The target is a bacterial mobilisation domain-containing protein from Lactobacillaceae. Its binding site is a mostly helical surface, rich in hydrophobic side chains with polar and charged ones among them.

Target sequence: MSTKLKRITVSLREDDVEILEKIAKRNGKPLSRNLVNYFRLGVKRSKKTNTDYLKFQSELQNLNNEIRKLGTNINQISASLNYAKKHGGMNKVIDDLSTNYQDGHGFFLEMMKIDDLIAKIAKASGN

Starting binder, a 65-residue minibinder: MTLEEIDKFMDRLAKRLEEFGLSGYFTRLFVAIGYLVFAVNNGNKKLVDKSLEEIFKIIEEQEKQ

In silico complex, binder last:
């Protein structure tokens, strides 16, 4: 690995410079050294999160698929309810709705799955 | 599941769905249908009627747009 130093010139936002100056005063190191240290920490964090990023993308795709599936079911249920309101047969729609959601593939189970996926995504994002 | 527990779950889920970017229409409809299913399974006729009222209100509001 090369240990040769190169000089570059950078422009920073004034509020970012203020943060670096505050840190420099606290730890007694020059502003440029603190900047380099934070760059190195950022690169190290980025390498660590590449695998986590792939997991995050996979969970987002899973959530999107589950939302599309539930959205299709919601459209079908709402259309059935609206049709029955206008034309009759509400008792059958309600009975079908109860039966469909007692068989272990119930509407609540799908909602709980979505809730769990959102929680997983929040953890994967560090949030 | 009690009504109090379903209320807490539905409030959390609605907030999470809207934060994820799901439209207010679909979020409200998901929640209202969830209450309908809960009410049917528990034999709570008053909540069935209330849930149906809310569902049709949501559908009507969307159709007027």
């Amino acid at each position: 690995m090369s240990t040769k130093l190169k000089r570059i010139t950078v422009s920073l936002r004034e509020d970012d410079v203020e943060i670096l100056e505050k840190i420099a005063k606290r730890n007694g190191k020059p502003l440029s050294r603190n900047l380099v240290n934070y760059f190195r920490l950022g690169v190290k964090r980025s390498k660590k999160t590449n695998t986590d990023y792939l997991k995050f993308q996979s969970e987002l795709q899973n959530l999107n698929n589950e939302i599309r599936k539930l959205g299709t079911n919601i459209n079908q249920i709402s259309a059935s309810l609206n049709y029955a309101k206008k034309h009759g047969g509400m008792n059958k729609v309600i009975d079908d709705l109860s039966t469909n959601y007692q068989d272990g593939h119930g509407f609540f189970l799908e909602m709980m799955k979505i809730d769990d996926l959102i929680a997983k995504i929040a953890k994967a994002s560090g949030n | 599941m009690t009504l109090e527990e379903i209320d807490k779950f539905m409030d959390r889920l609605a907030k999470r769905l809207e934060e994820f970017g799901l439209s207010g229409y679909f979020t409200r409809l998901f929640v209202a249908i969830g209450y309908l299913v809960f009410a049917v399974n528990n034999g709570n006729k008053k909540l069935v009627d209330k849930s149906l009222e809310e569902i049709f209100k949501i559908i009507e509001e969307q159709e007027k747009q």

The binder's first helix lies against target F108, M111 and D115, its second runs from target I74 to S98, and its third meets target L81. All structures and binding changes here are computer predictions, not laboratory measurements. Each variant is built on the best design so far, called the working design, and compared with it. Mutated residues always belong to the binder, and their contact partners to the target.

The first variant combines R16->Y and F26->Y. R16 forms a salt bridge with target D115 and touches I118, while F26 rests on I74. Following these mutations, the binder is predicted to bind about as tightly as the working design, which stays. Y16 keeps only the I118 contact, and Y26 hydrogen-bonds to target N75. The new bond may offset the lost salt bridge.

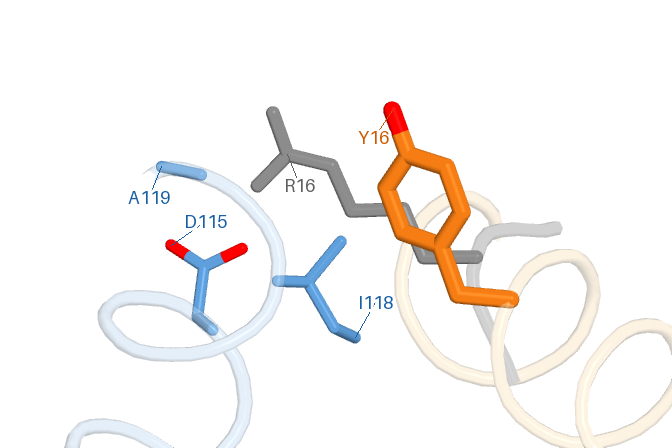
R16->Y near target D115, I118 and A119, with the old side chain gray, the new one orange and target residues blue. These views use one predicted model apiece and draw its polar contacts as dashes; a bond that most other predictions lack is treated as absent in the text.

F30->H and F38->Y alter two rings on the second helix. F30 contacts target L70, I74 and M111, and F38 contacts F108. Introducing the pair is expected to lower binding. Both new rings keep the same partners, although binder V37 loses target L97 and Y101. The contacts do not reveal which mutation is responsible.

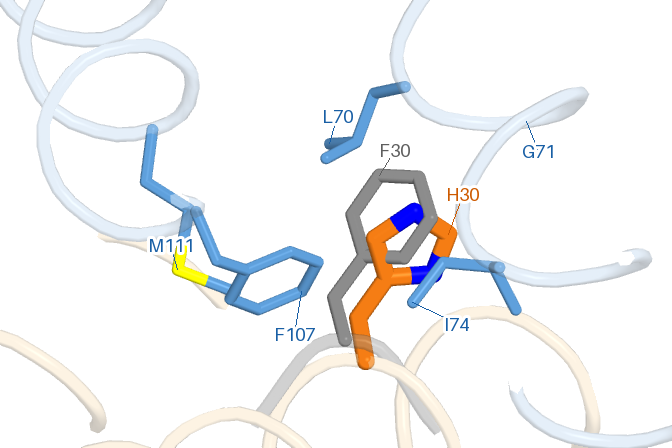
F30->H among target L70, I74, F107 and M111.

L36->M changes a leucine lying against target L81 and L97, and F38->H changes the ring beside F108. Here the mutations lower predicted binding. The complex cannot be modelled with confidence, so the new contacts are unknown. As in the previous variant, a more polar ring at position 38 may suit target F108 poorly.

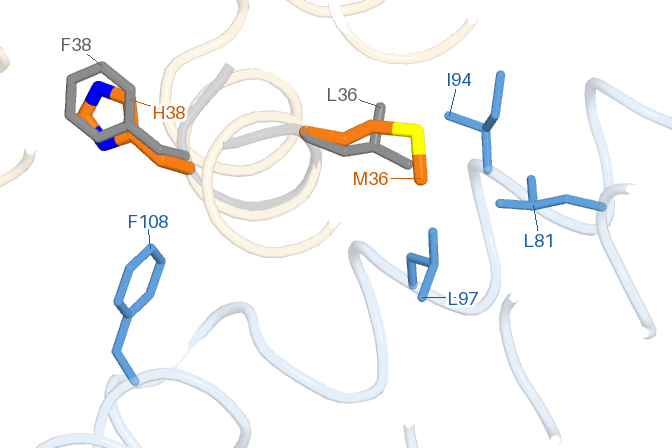
L36->M and F38->H with target L81, I94, L97 and F108.

F56->Y adds a hydroxyl to a third-helix ring that touches target L81, K85 and M90. Under this mutation, computed affinity moves downward. Y56 hydrogen-bonds to the backbone of target L81 and still touches K85, but loses M90. The bond probably fails to repay the lost packing and the cost of taking a hydroxyl out of water.

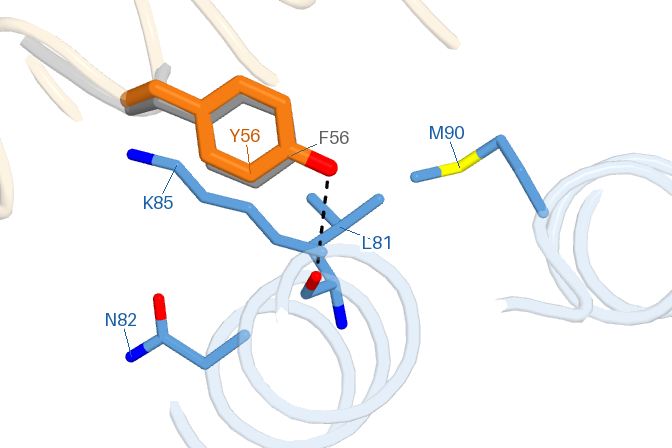
F56->Y beside target L81, N82, K85 and M90.

Next come F20->L and V37->D. F20, on the first helix, reaches target L60, L63 and I67, while V37 sits among L97, Y101, F107 and F108. Judged against the working design, this variant's modelled hold is neither firmer nor looser, and it is set aside. L20 turns to target I118, and D37 hydrogen-bonds to the backbone of F107 and F108. Polar bonding may be compensating for reduced hydrophobic contact.

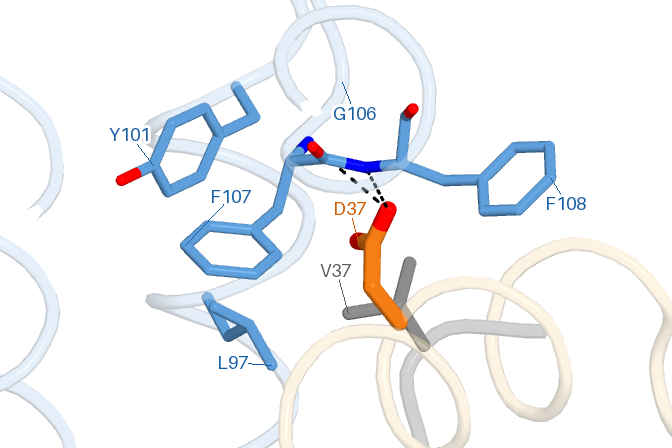
V37->D with target L97, Y101, G106, F107 and F108.

G34->W puts the largest side chain where glycine only grazes target F107, F108 and M111. Following this mutation, the binder is predicted to bind less tightly. W34 contacts all of them, but binder I6 and M10 lose target F108, and binder F9 loses target M112. The added bulk seems to displace the first helix, so filling a gap can cost contacts elsewhere.

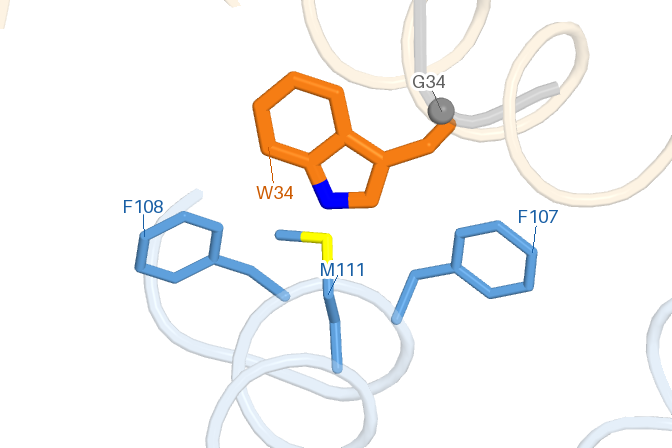
G34->W facing target F107, F108 and M111.

M10->I alters a contact with target F108 and M111, and L29->Y a contact with I74. Introducing both is expected to lower binding. No reliable bound arrangement emerges to explain this. A branched isoleucine or a bulky tyrosine might fit poorly, but their effects cannot be separated.

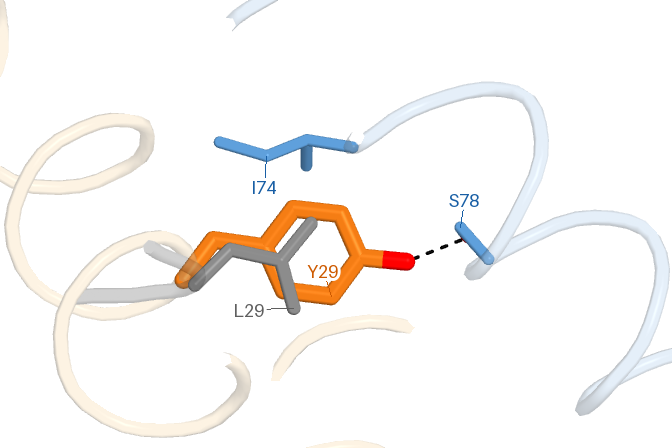
L29->Y near target I74 and S78.

F20->L now comes with F30->W. F20 touches target L60, L63 and I67, and F30 touches L70, I74 and M111. Here the pair keeps predicted binding steady and is not adopted. L20 again meets target I118, while W30 keeps the old partners and adds I114. A larger contact surface evidently need not improve the prediction.

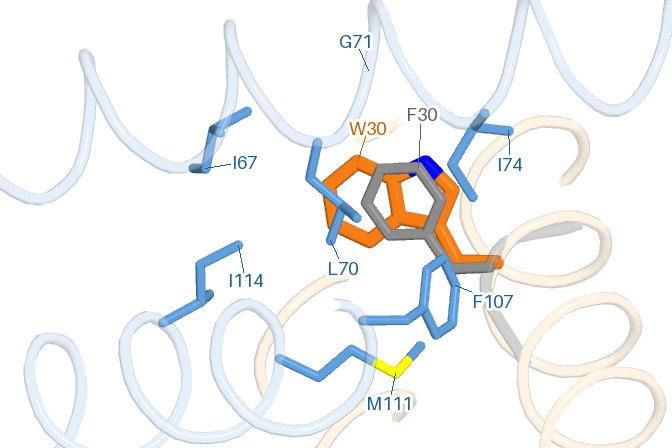
F30->W among target L70, I74, M111 and I114.

I33->V shortens a side chain set against target I74, I77 and F107, while N41->Q lengthens one that hydrogen-bonds to S98. Under these mutations, computed affinity hardly moves, and the working design stands. V33 loses target I74, and Q41 gives up its bond, only brushing Y101 and F108. Neither lost contact appears essential.

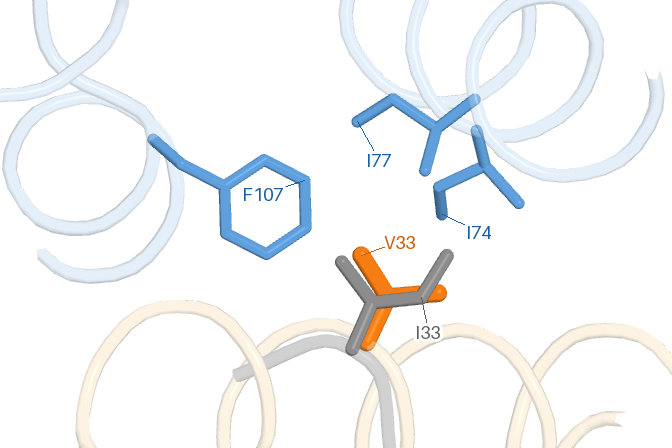
I33->V with target I74, I77 and F107.

I6->T places a smaller, more polar residue where isoleucine touches target F108. The variant's predicted hold is neither firmer nor looser than that of the working design, so isoleucine stays. T6 still reaches F108, which may explain the tolerance. Binder V37 loses target L97 and Y101 here too, suggesting that this loss alone does not explain the earlier declines.

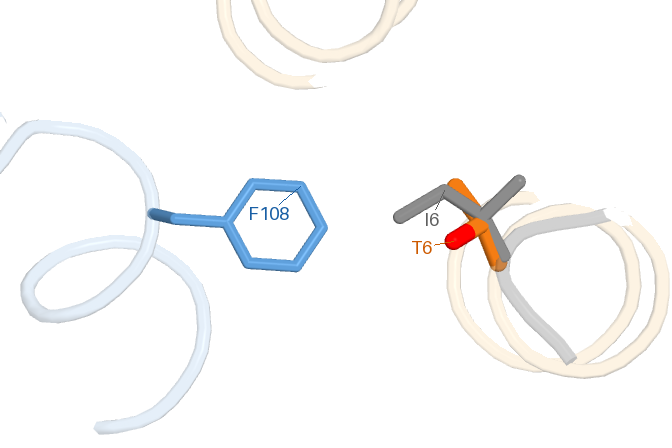
I6->T beside target F108.

L29->M is paired with V37->D. L29 leans on target I74, and V37 on L97, Y101, F107 and F108. Following these mutations, the binder is predicted to bind more tightly, and both enter the working design. M29 spans target I74 and S78, while D37 lies against F107 and F108 and hydrogen-bonds to the F108 backbone. Binder F20 loses target I67. Methionine's flexible reach and aspartate's ability to accept backbone hydrogen bonds could both help, though neither is tested alone.

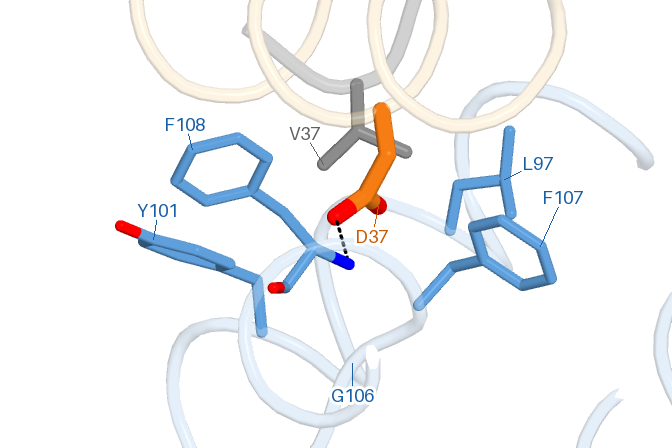
V37->D near target L97, Y101, G106, F107 and F108.

G34->W and D37->W replace the glycine skimming target F107, F108 and M111 and the aspartate bonded to the F108 backbone. Introducing these tryptophans is expected to lower binding. W34 touches target M111 and W37 touches Y101, but the backbone bond disappears, and binder I6 and M10 again lose F108. Crowding is a likely cause.

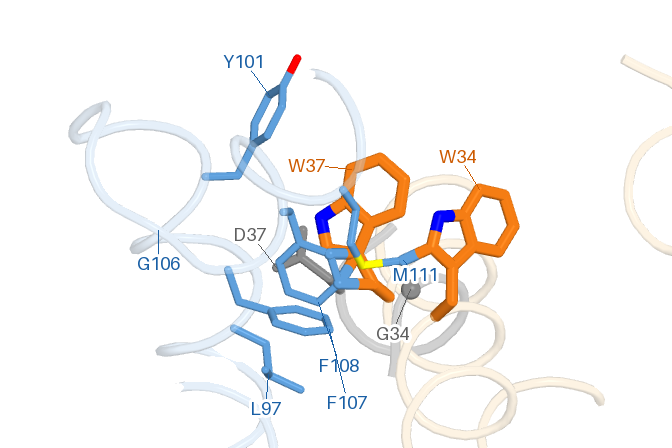
D37->W and G34->W with target Y101, F107, F108 and M111.

F56->D substitutes a short acid for the ring resting on target L81, K85 and M90. Here the mutation sharply lowers predicted binding, and the binder's placement becomes uncertain. Although a target lysine is nearby, this patch probably needs nonpolar coverage more than an opposite charge, in keeping with the tyrosine result.

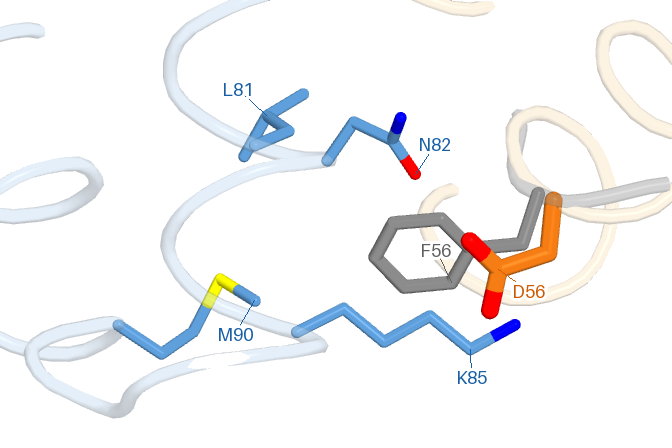
F56->D laid onto the earlier design's pose, with target L81, N82, K85 and M90.

F20->Y accompanies I33->S. In the working design, F20 touches target L63 and I118, and I33 touches I74, I77 and F107. Under this pair, modelled affinity moves downward. Y20 contacts target L63 and I67 and hydrogen-bonds to N64, but S33 retains only F107, and binder L36 loses target L81. Since valine is tolerated at position 33, serine may remove too much hydrophobic surface, though Y20 could contribute.

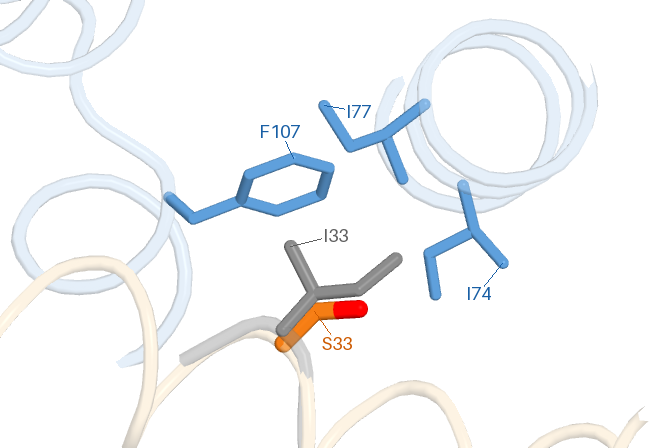
I33->S facing target I74, I77 and F107.

V40->I adds a carbon to a second-helix residue touching target I94 and S98. Judged against the working design, the variant's predicted hold is firmer, and the mutation is carried forward. I40 keeps those partners and also reaches target L97. This modest extension probably fills spare room without disturbing its neighbours.

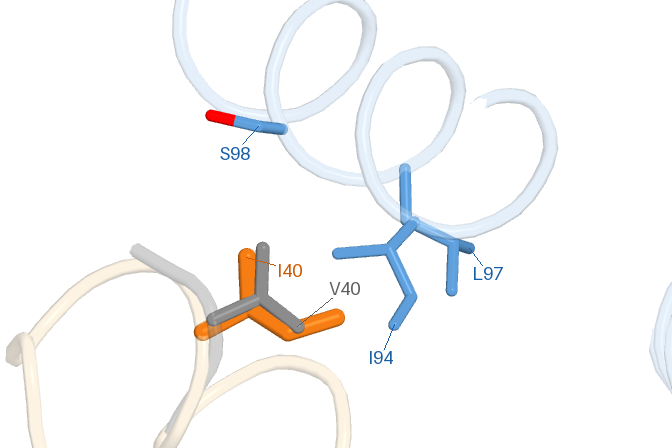
V40->I beside target I94, L97 and S98.

F26->K and L52->K put positive charges where the binder meets target I74 and L81, respectively. Following these mutations, the binder is expected to bind far less tightly. K26 still touches I74, while K52 shifts to I94. Binder L22, I33 and L36 lose target I67, I74 and L81, respectively. Charges along this hydrophobic stripe plausibly unsettle packing well beyond the mutated positions.

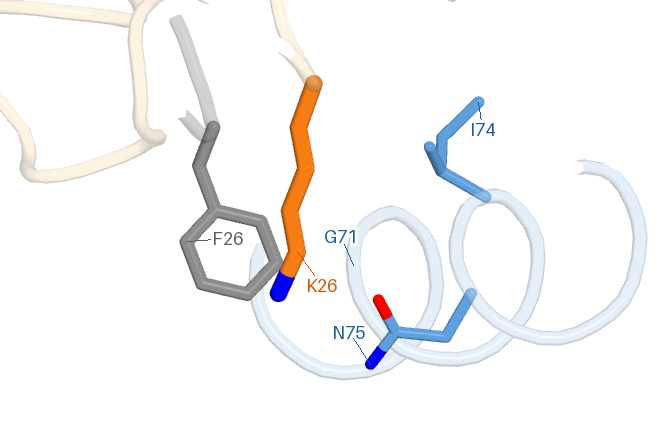
F26->K near target G71, I74 and N75.

L13->I reshapes a residue against target M111 and D115, and D37->Q replaces the acid now bonded to the backbone of F107 and F108. Introducing them is predicted to lower binding greatly. I13 keeps its partners, whereas Q37 bonds to the backbone of target L97 and F107, touches Y101 and leaves F108. The longer, neutral glutamine may suit that backbone poorly, though isoleucine's weaker preference for helices could also matter.

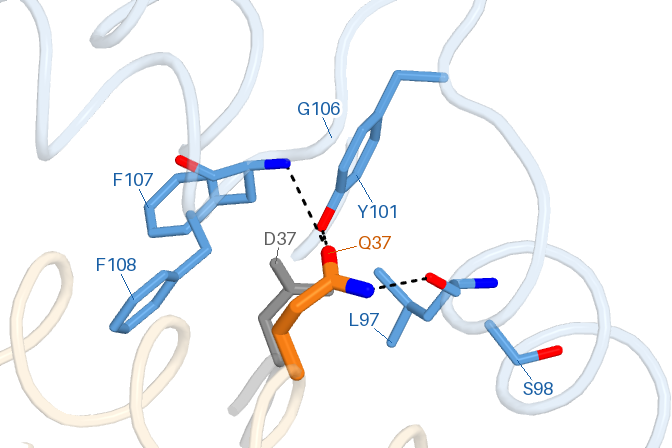
D37->Q with target L97, Y101, F107 and F108.

F20->L is combined with F30->S. At this stage F20 touches target L63, and F30 touches L70, I74 and F107. Here the pair greatly raises predicted binding, and both join the working design. L20 meets target I118, S30 makes only glancing contact with L70, I74, F107 and M111, and binder F26 gains target L70. Removing bulk may let the helices settle closer, but the contacts do not explain so large a gain. The earlier neutral pairings of F20->L point to S30 or the combination, without isolating either.

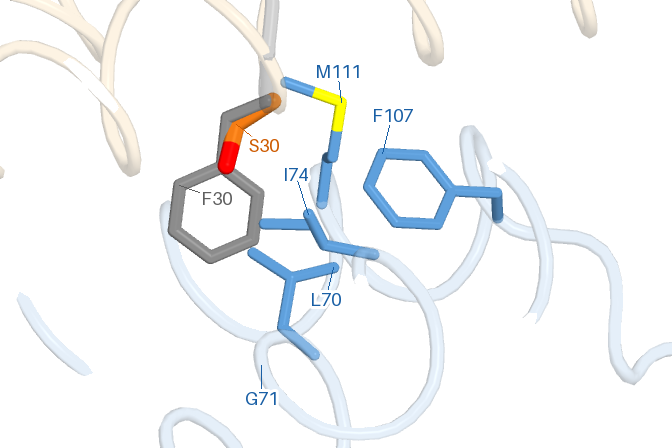
F30->S among target L70, I74, F107 and M111.

L36->V shortens the leucine against target L81 and L97, while D37->H replaces the aspartate bonded to the F107 and F108 backbone. Under these mutations, computed affinity moves steeply downward. V36 scarcely reaches L97, and H37 touches Y101 and F108 without the backbone bonds. Binder F38 also loses target F108, and binder N41 loses target S98 and Y101. This stretch of helix appears to forfeit both packing and polar anchoring.

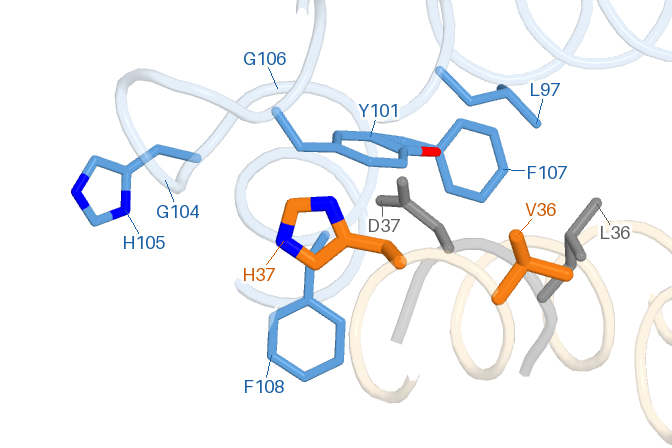
D37->H and L36->V with target L97, Y101, F107 and F108.

The best design overall carries F20->L, L29->M, F30->S, V37->D and V40->I. It is predicted to bind far better than the start, with a confidently modelled interface.

Final sequence: MTLEEIDKFMDRLAKRLEELGLSGYFTRMSVAIGYLDFAINNGNKKLVDKSLEEIFKIIEEQEKQ

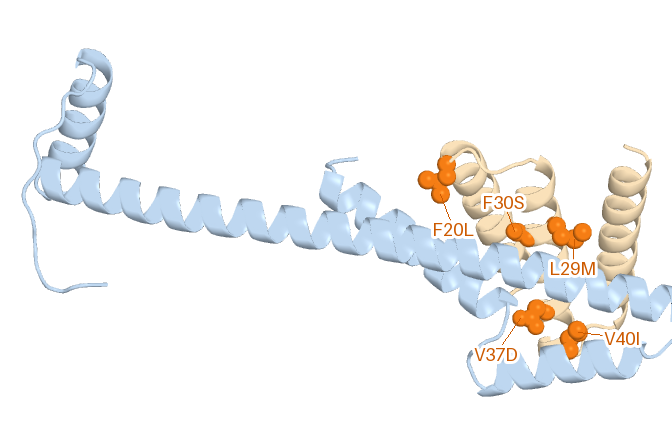
The final complex, with the target pale blue, the binder pale orange and side chains that differ from the start as orange spheres.

Against this target, the predictions favor broad hydrophobic coverage with well-placed polar anchors. Binder F26, M29 and I33 cover target I74 and its neighbours, while L36 and I40 supply aliphatic side chains long enough to reach target L97. Binder L52, I55 and F56 surround target L81, with phenylalanine preferred to tyrosine or aspartate at position 56. On the first helix, F9, M10 and L13 cover target M111, and R12 and R16 form salt bridges with target D115, though the R16 bridge appears replaceable.

The favored combinations also place aspartate at position 37, bonded to the backbone of target F107 and F108, and a small serine at 30 together with leucine at 20. Position 34 fares better as glycine than as tryptophan. With the caution that paired mutations share their outcomes, the predictions argue against larger residues at 37, lysines at 26 and 52, more polar rings at 38, and trimming 33 to serine or 36 to valine.